# Side-chain swaps in a minibinder against peptide deformylase

The target was peptide deformylase from Actinomycetes.

Target sequence: MLSAHRAGMRRRAQRRRARDELGRERSCEDAPMAYRDIRIIGDPVLRTQCEWITDIDESVKALVEDLLETVDEDGRAGLAANQIGVGMRAFSWNIDDRIGYILNPRIDELNFEEYQDGEEGCLSVPGLWYPTKRAWYARAVGTDLDGKEVIVEGEELMGRCIQHECDHLEGRLYIDRLDRKNRVMAMKELRAQGL

Starting binder: MEERDIRFIREALEDLIENGNEEALEDLIEDLAESGYSKYEMFRAFSREMSEIVDEHEELDDEEMLERIQAAFPIVFIPLVGAL

All structures and outcomes described here were computed, and none was measured.

## Step 1: Lys39 to Ile and Pro79 to Gln

With these two binder swaps, predicted binding was much weaker than for the starting design, which remained the running best. Neither original residue had a steady contact with the target, and the variant could not be placed with confidence, so the contacts did not explain the loss.

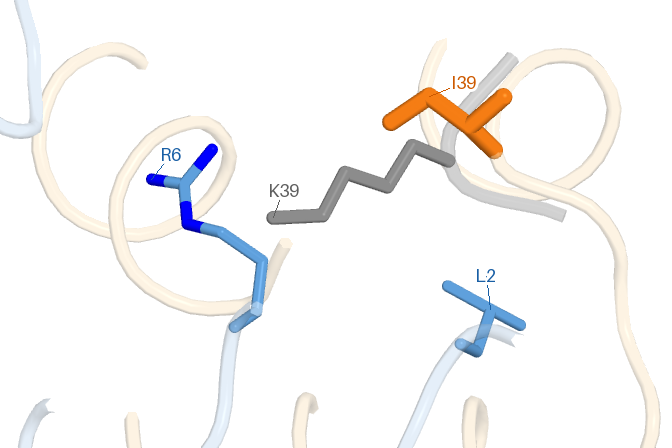
Lys39 to Ile, overlaid on the earlier pose, with the old side chain gray, the new one orange, and target Leu2 and Arg6 blue. Dashes in these pictures mark polar contacts in a single prediction; the text counts only contacts that most of the models share.

## Step 2: Ala33 to Arg and Phe73 to Tyr

In terms of predicted binding, this pair improved on the running best, and both swaps were carried forward. Binder position 33, in helix 2, had no steady target contact before or after. In helix 4, Tyr73 lay against target Glu119 and Trp129, just as Phe73 had. A hydroxyl may suit that partly polar surface, but no new contact accounted for the gain.

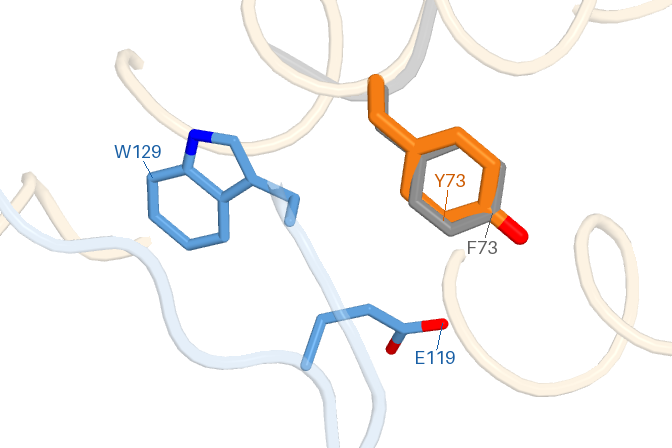
Phe73 to Tyr beside target Glu119 and Trp129.

## Step 3: Phe43 to Arg and Gln70 to Phe

Per the model, binding moved upward, and this variant became the running best. In binder helix 3, Phe43 had rested on target Gly118 and Glu119. Arg43 instead formed a salt bridge with target Glu156 and leaned on Leu157, a plausible fit for an acidic neighborhood. Binder Gln70 had only grazed the target in the preceding design, whereas Phe70 settled against target Tyr130 and Met185. Either swap could have supplied the gain.

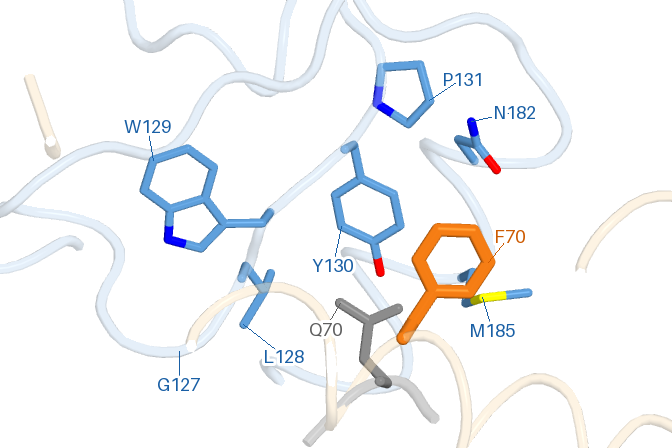
Gln70 to Phe, with target Trp129, Tyr130 and Met185 among its neighbors.

## Step 4: Ser47 to Leu and Leu84 to Phe

This variant was predicted to bind far less avidly than the running best and was dropped. Leu47 lost the serine's hydrogen bond to target Glu119. At the binder's C-terminus, Phe84 kept the leucine's contacts, including target Ala77, Arg160, Cys161 and His164, and added Glu120 and Leu157. However, the binder shifted, and its Glu58 lost a salt bridge to target Lys181. The missing hydrogen bond, the bulkier ring or both may have been responsible.

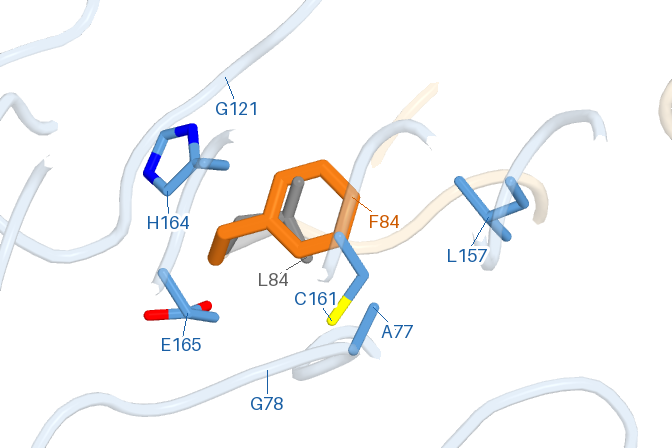
Leu84 to Phe among target Ala77, Leu157, Cys161 and His164.

## Step 5: Pro74 to Val and Ala83 to Val

The prediction here was weakened binding, so the running best stood. In helix 4, Val74 kept the proline's contact with target Gly127 but lost Trp129. In the terminal loop, Val83 retained its backbone hydrogen bonds and reached beyond target Leu123 to Cys122 and Trp129. The pose moved, separating binder Arg43 from target Leu157 and binder Phe70 from target Met185. Extra local packing apparently did not repay these losses.

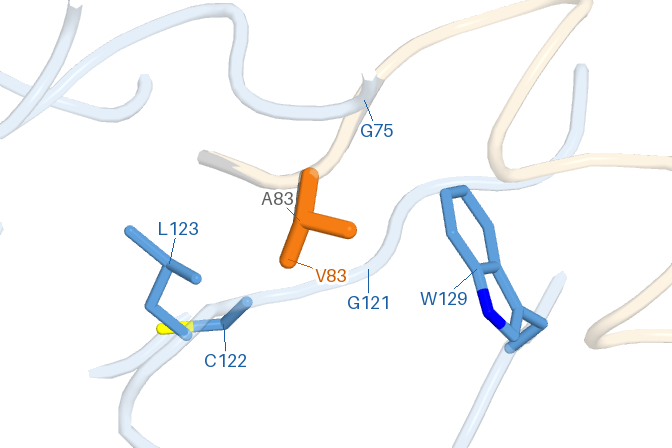
Ala83 to Val near target Cys122, Leu123 and Trp129.

## Step 6: Glu30 to Ala and Tyr73 to Thr

For modelled binding, these swaps were a large setback, and neither was kept. Binder Glu30, in helix 2, had no steady target partner, while Tyr73 had rested against target Glu119 and Trp129. A short, branched threonine might not span that surface, though no reliable pose emerged to show it.

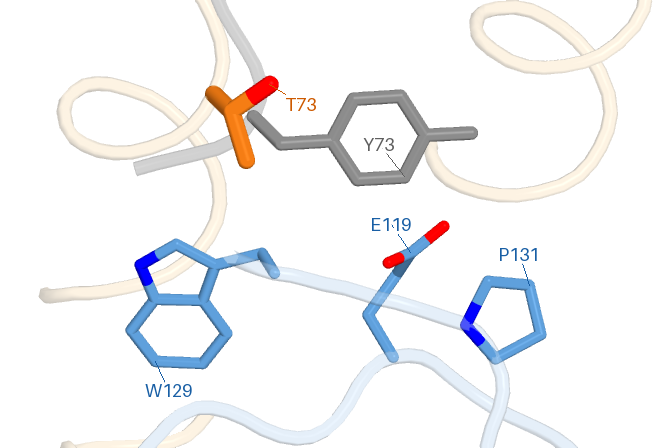
Tyr73 to Thr with target Glu119, Trp129 and Pro131.

## Step 7: Glu30 to Trp and Gly82 to Asp

Computed binding fell far below that of the running best, which stayed in place. Gly82, in the binder's terminal loop, had lightly brushed target Gly75, Arg76, Ala77 and Trp129. The variant's placement was uncertain, but a side chain there could crowd the target or disfavor a backbone turn that glycine allows. This step alone could not exclude an effect of Trp30.

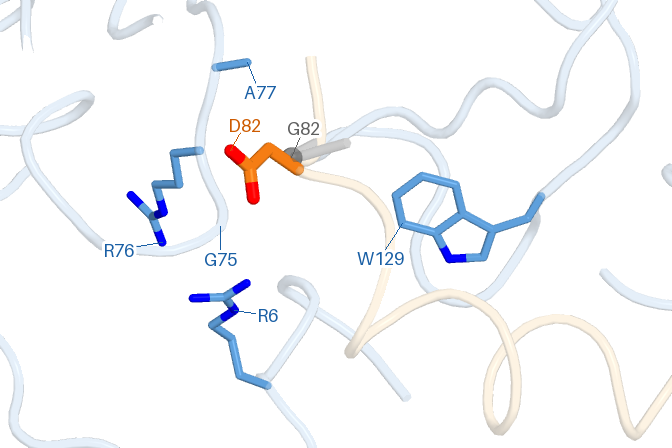
Gly82 to Asp beside target Gly75, Arg76, Ala77 and Trp129.

## Step 8: Glu63 to Gln and Gly82 to Tyr

The variant was expected to bind much less avidly than the running best and was set aside. It had no dependable pose. Binder Glu63, in helix 4, lacked a steady target contact in the running best, so suspicion fell on position 82. Two very different replacements had now accompanied large losses, suggesting a need for glycine's small size or flexibility.

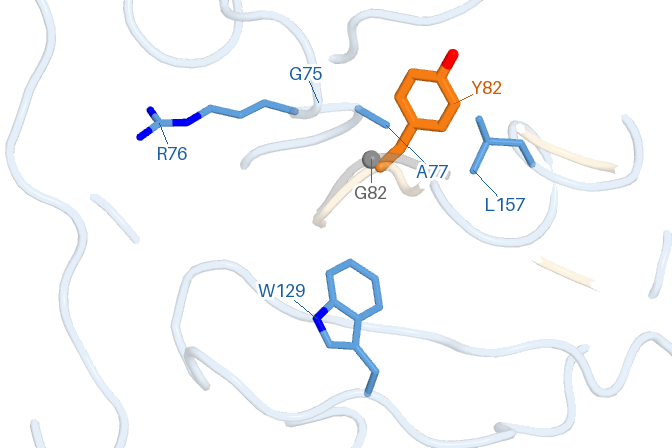
Gly82 to Tyr with target Gly75, Arg76, Ala77, Trp129 and Leu157.

## Step 9: Glu30 to Met and Glu67 to Trp

The computed call was sharply weakened binding, and the running best was unchanged. Glu67, in binder helix 4, had formed a salt bridge with target Lys188. Tryptophan removed that charge and added considerable bulk. Either might have hurt, but the complex could not be modelled confidently, and Met30 may also have contributed.

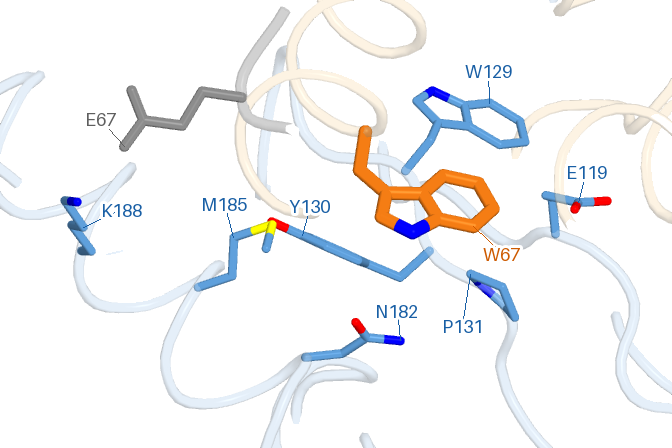
Glu67 to Trp, overlaid on the earlier pose, near target Tyr130, Met185 and Lys188.

## Step 10: Glu30 to Trp and Pro74 to Thr

In predicted binding, this pair lost ground to the running best and was not kept. Trp30 found target Leu2, but Thr74 only skimmed target Gly127 and Trp129, where proline had packed. The binder shifted and lost contacts at Arg43, Phe70 and Ile78, although Phe70 gained others. As in step 5, replacing Pro74 coincided with a moved pose, hinting that its ring helps seat helix 4.

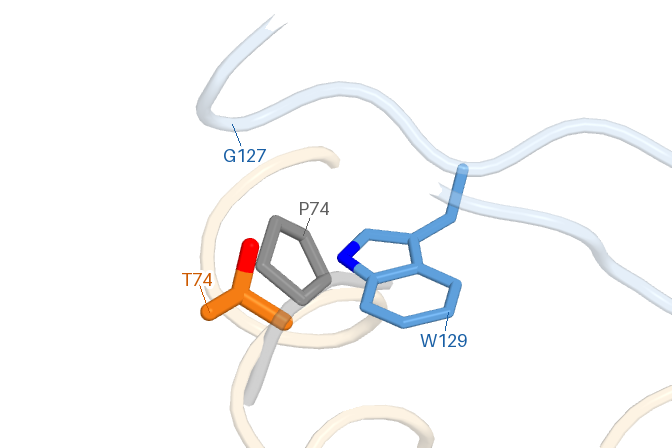
Pro74 to Thr next to target Gly127 and Trp129.

## Step 11: Phe70 to Gln and Tyr73 to Lys

According to the model, binding rose, and both swaps entered the running best. Lys73 preserved the packing against target Glu119 and Trp129 while adding a salt bridge to the former and a hydrogen bond to the latter's backbone. The restored Gln70 also hydrogen-bonded to that backbone and to target Glu189, and lay against Tyr130. Long side chains with polar tips seemed to suit this patch, since they could both pack and donate hydrogen bonds.

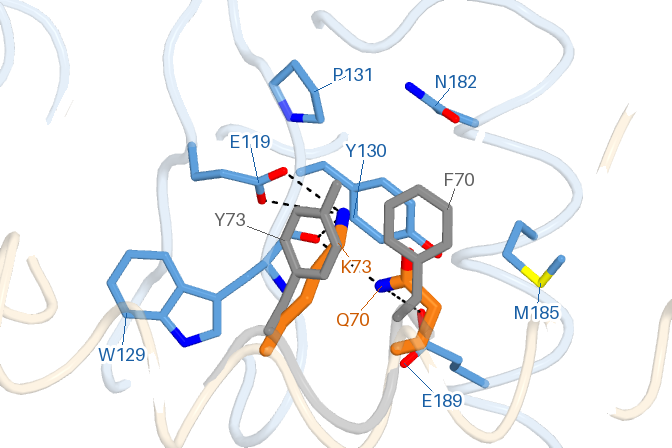
Phe70 to Gln and Tyr73 to Lys facing target Glu119, Trp129, Tyr130 and Glu189.

## Step 12: Glu58 to Asp and Lys73 to Tyr

This variant was predicted to bind less avidly than the running best and was discarded. In helix 3, the shorter Asp58 held the salt bridge to target Lys181 but no longer packed against it. Tyr73 kept its packing but gave up the lysine's salt bridge and hydrogen bond, and binder Gln70 lost its bond to target Glu189. That supported lysine at 73 without isolating its effect.

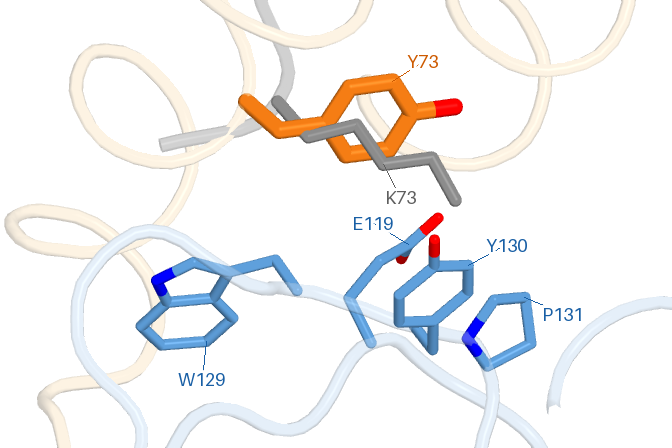
Lys73 to Tyr beside target Glu119, Trp129, Tyr130 and Pro131.

## Step 13: Tyr40 to Trp and Arg43 to Pro

Modelled binding was weakened by these helix 3 swaps, so the running best held. Tyr40 had touched target Trp136 and Glu156, whereas Trp40 kept only Glu156. Pro43 lost both the salt bridge to target Glu156 and the contact with Leu157. Lacking a backbone amide hydrogen, proline may also have strained the helix.

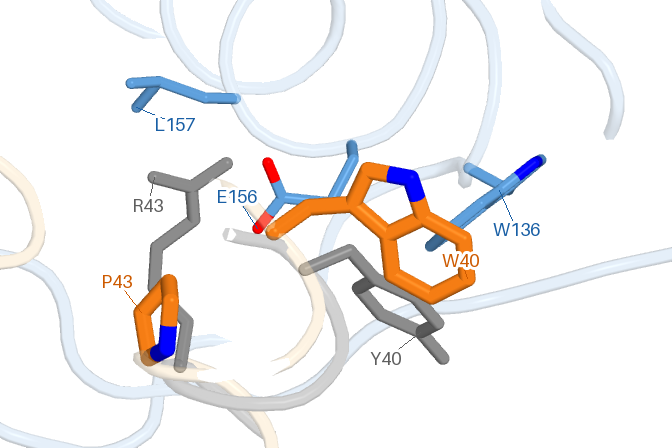
Tyr40 to Trp and Arg43 to Pro with target Trp136, Glu156 and Leu157.

## Step 14: Tyr40 to Lys and Leu84 to Met

In terms of predicted binding, this pair was neither a clear gain nor a clear loss, and the running best was retained. Lys40 covered target Trp136 and Glu156 as tyrosine had, though binder Lys39 lost a salt bridge to target Asp96. Met84 reproduced the leucine's contacts and added target Gly78. A flexible hydrophobic chain of similar size appeared acceptable in that pocket.

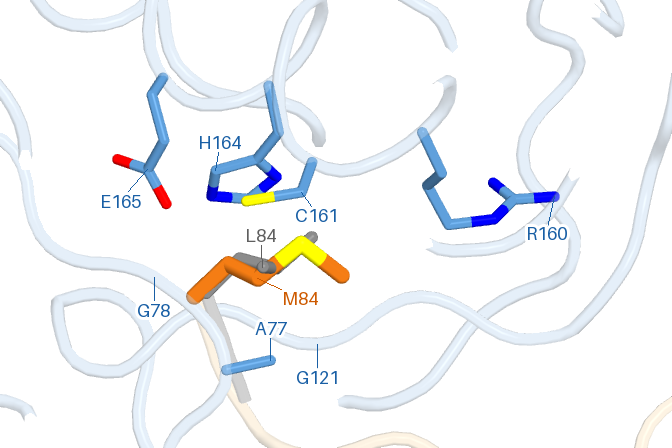
Leu84 to Met among target Ala77, Gly78, Arg160, Cys161 and His164.

## Step 15: Leu66 to Arg and Phe77 to Ile

Per the model, binding dropped steeply from the running best, and neither helix 4 swap was kept. Leu66 had rested on target Met185, and Phe77 on target Glu119 and Trp129. Neither replacement made a steady contact, and the pose shifted. Arginine was probably a poor partner for methionine, and isoleucine may have lacked the ring's reach.

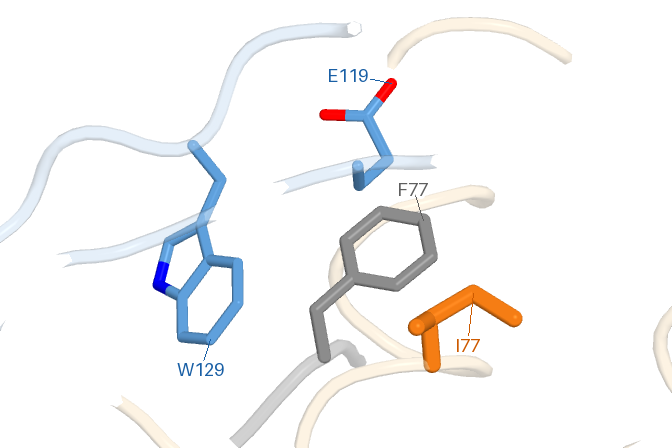
Phe77 to Ile beside target Glu119 and Trp129.

## The overall best design

The design from step 11 ranked highest, with a confidently modelled interface and far better predicted binding than the start. Its net swaps were Ala33 to Arg, Phe43 to Arg and Phe73 to Lys.

Final binder: MEERDIRFIREALEDLIENGNEEALEDLIEDLRESGYSKYEMRRAFSREMSEIVDEHEELDDEEMLERIQAAKPIVFIPLVGAL

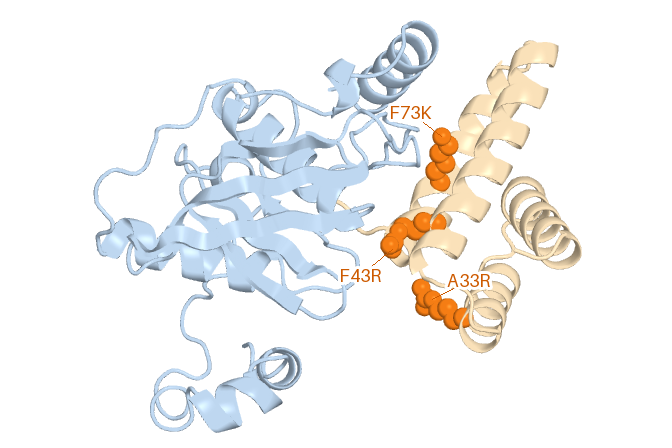
The final complex, with the target pale blue, the binder pale orange and side chains that differ from the start as orange spheres.

## What the target wants from a binder

Because the swaps came in pairs, preferences at single positions remain inferences. Along binder helix 4, the predictions favored Pro74, Phe77, Ile78 and Val81 packed around target Trp129, with hydrophobic Leu66 on target Met185. Beside these, they favored long polar donors, Gln70 and Lys73, facing target Glu189, Glu119 and the Trp129 backbone.

On helix 3, they favored complementary charges and hydrogen bonds: Arg43 for target Glu156, Ser47 for target Glu119, and Glu58 for target Lys181. Binder position 40 appeared to accept tyrosine or lysine.

In the terminal loop, the favored arrangement was Gly82, a small Ala83, and leucine or methionine at 84, with the last two positions hydrogen-bonded to the target backbone. The predictions disfavored variants that added bulk to this loop, put short branched residues at 73 or 77, replaced Pro74, introduced proline at 43, or traded Glu67 for tryptophan.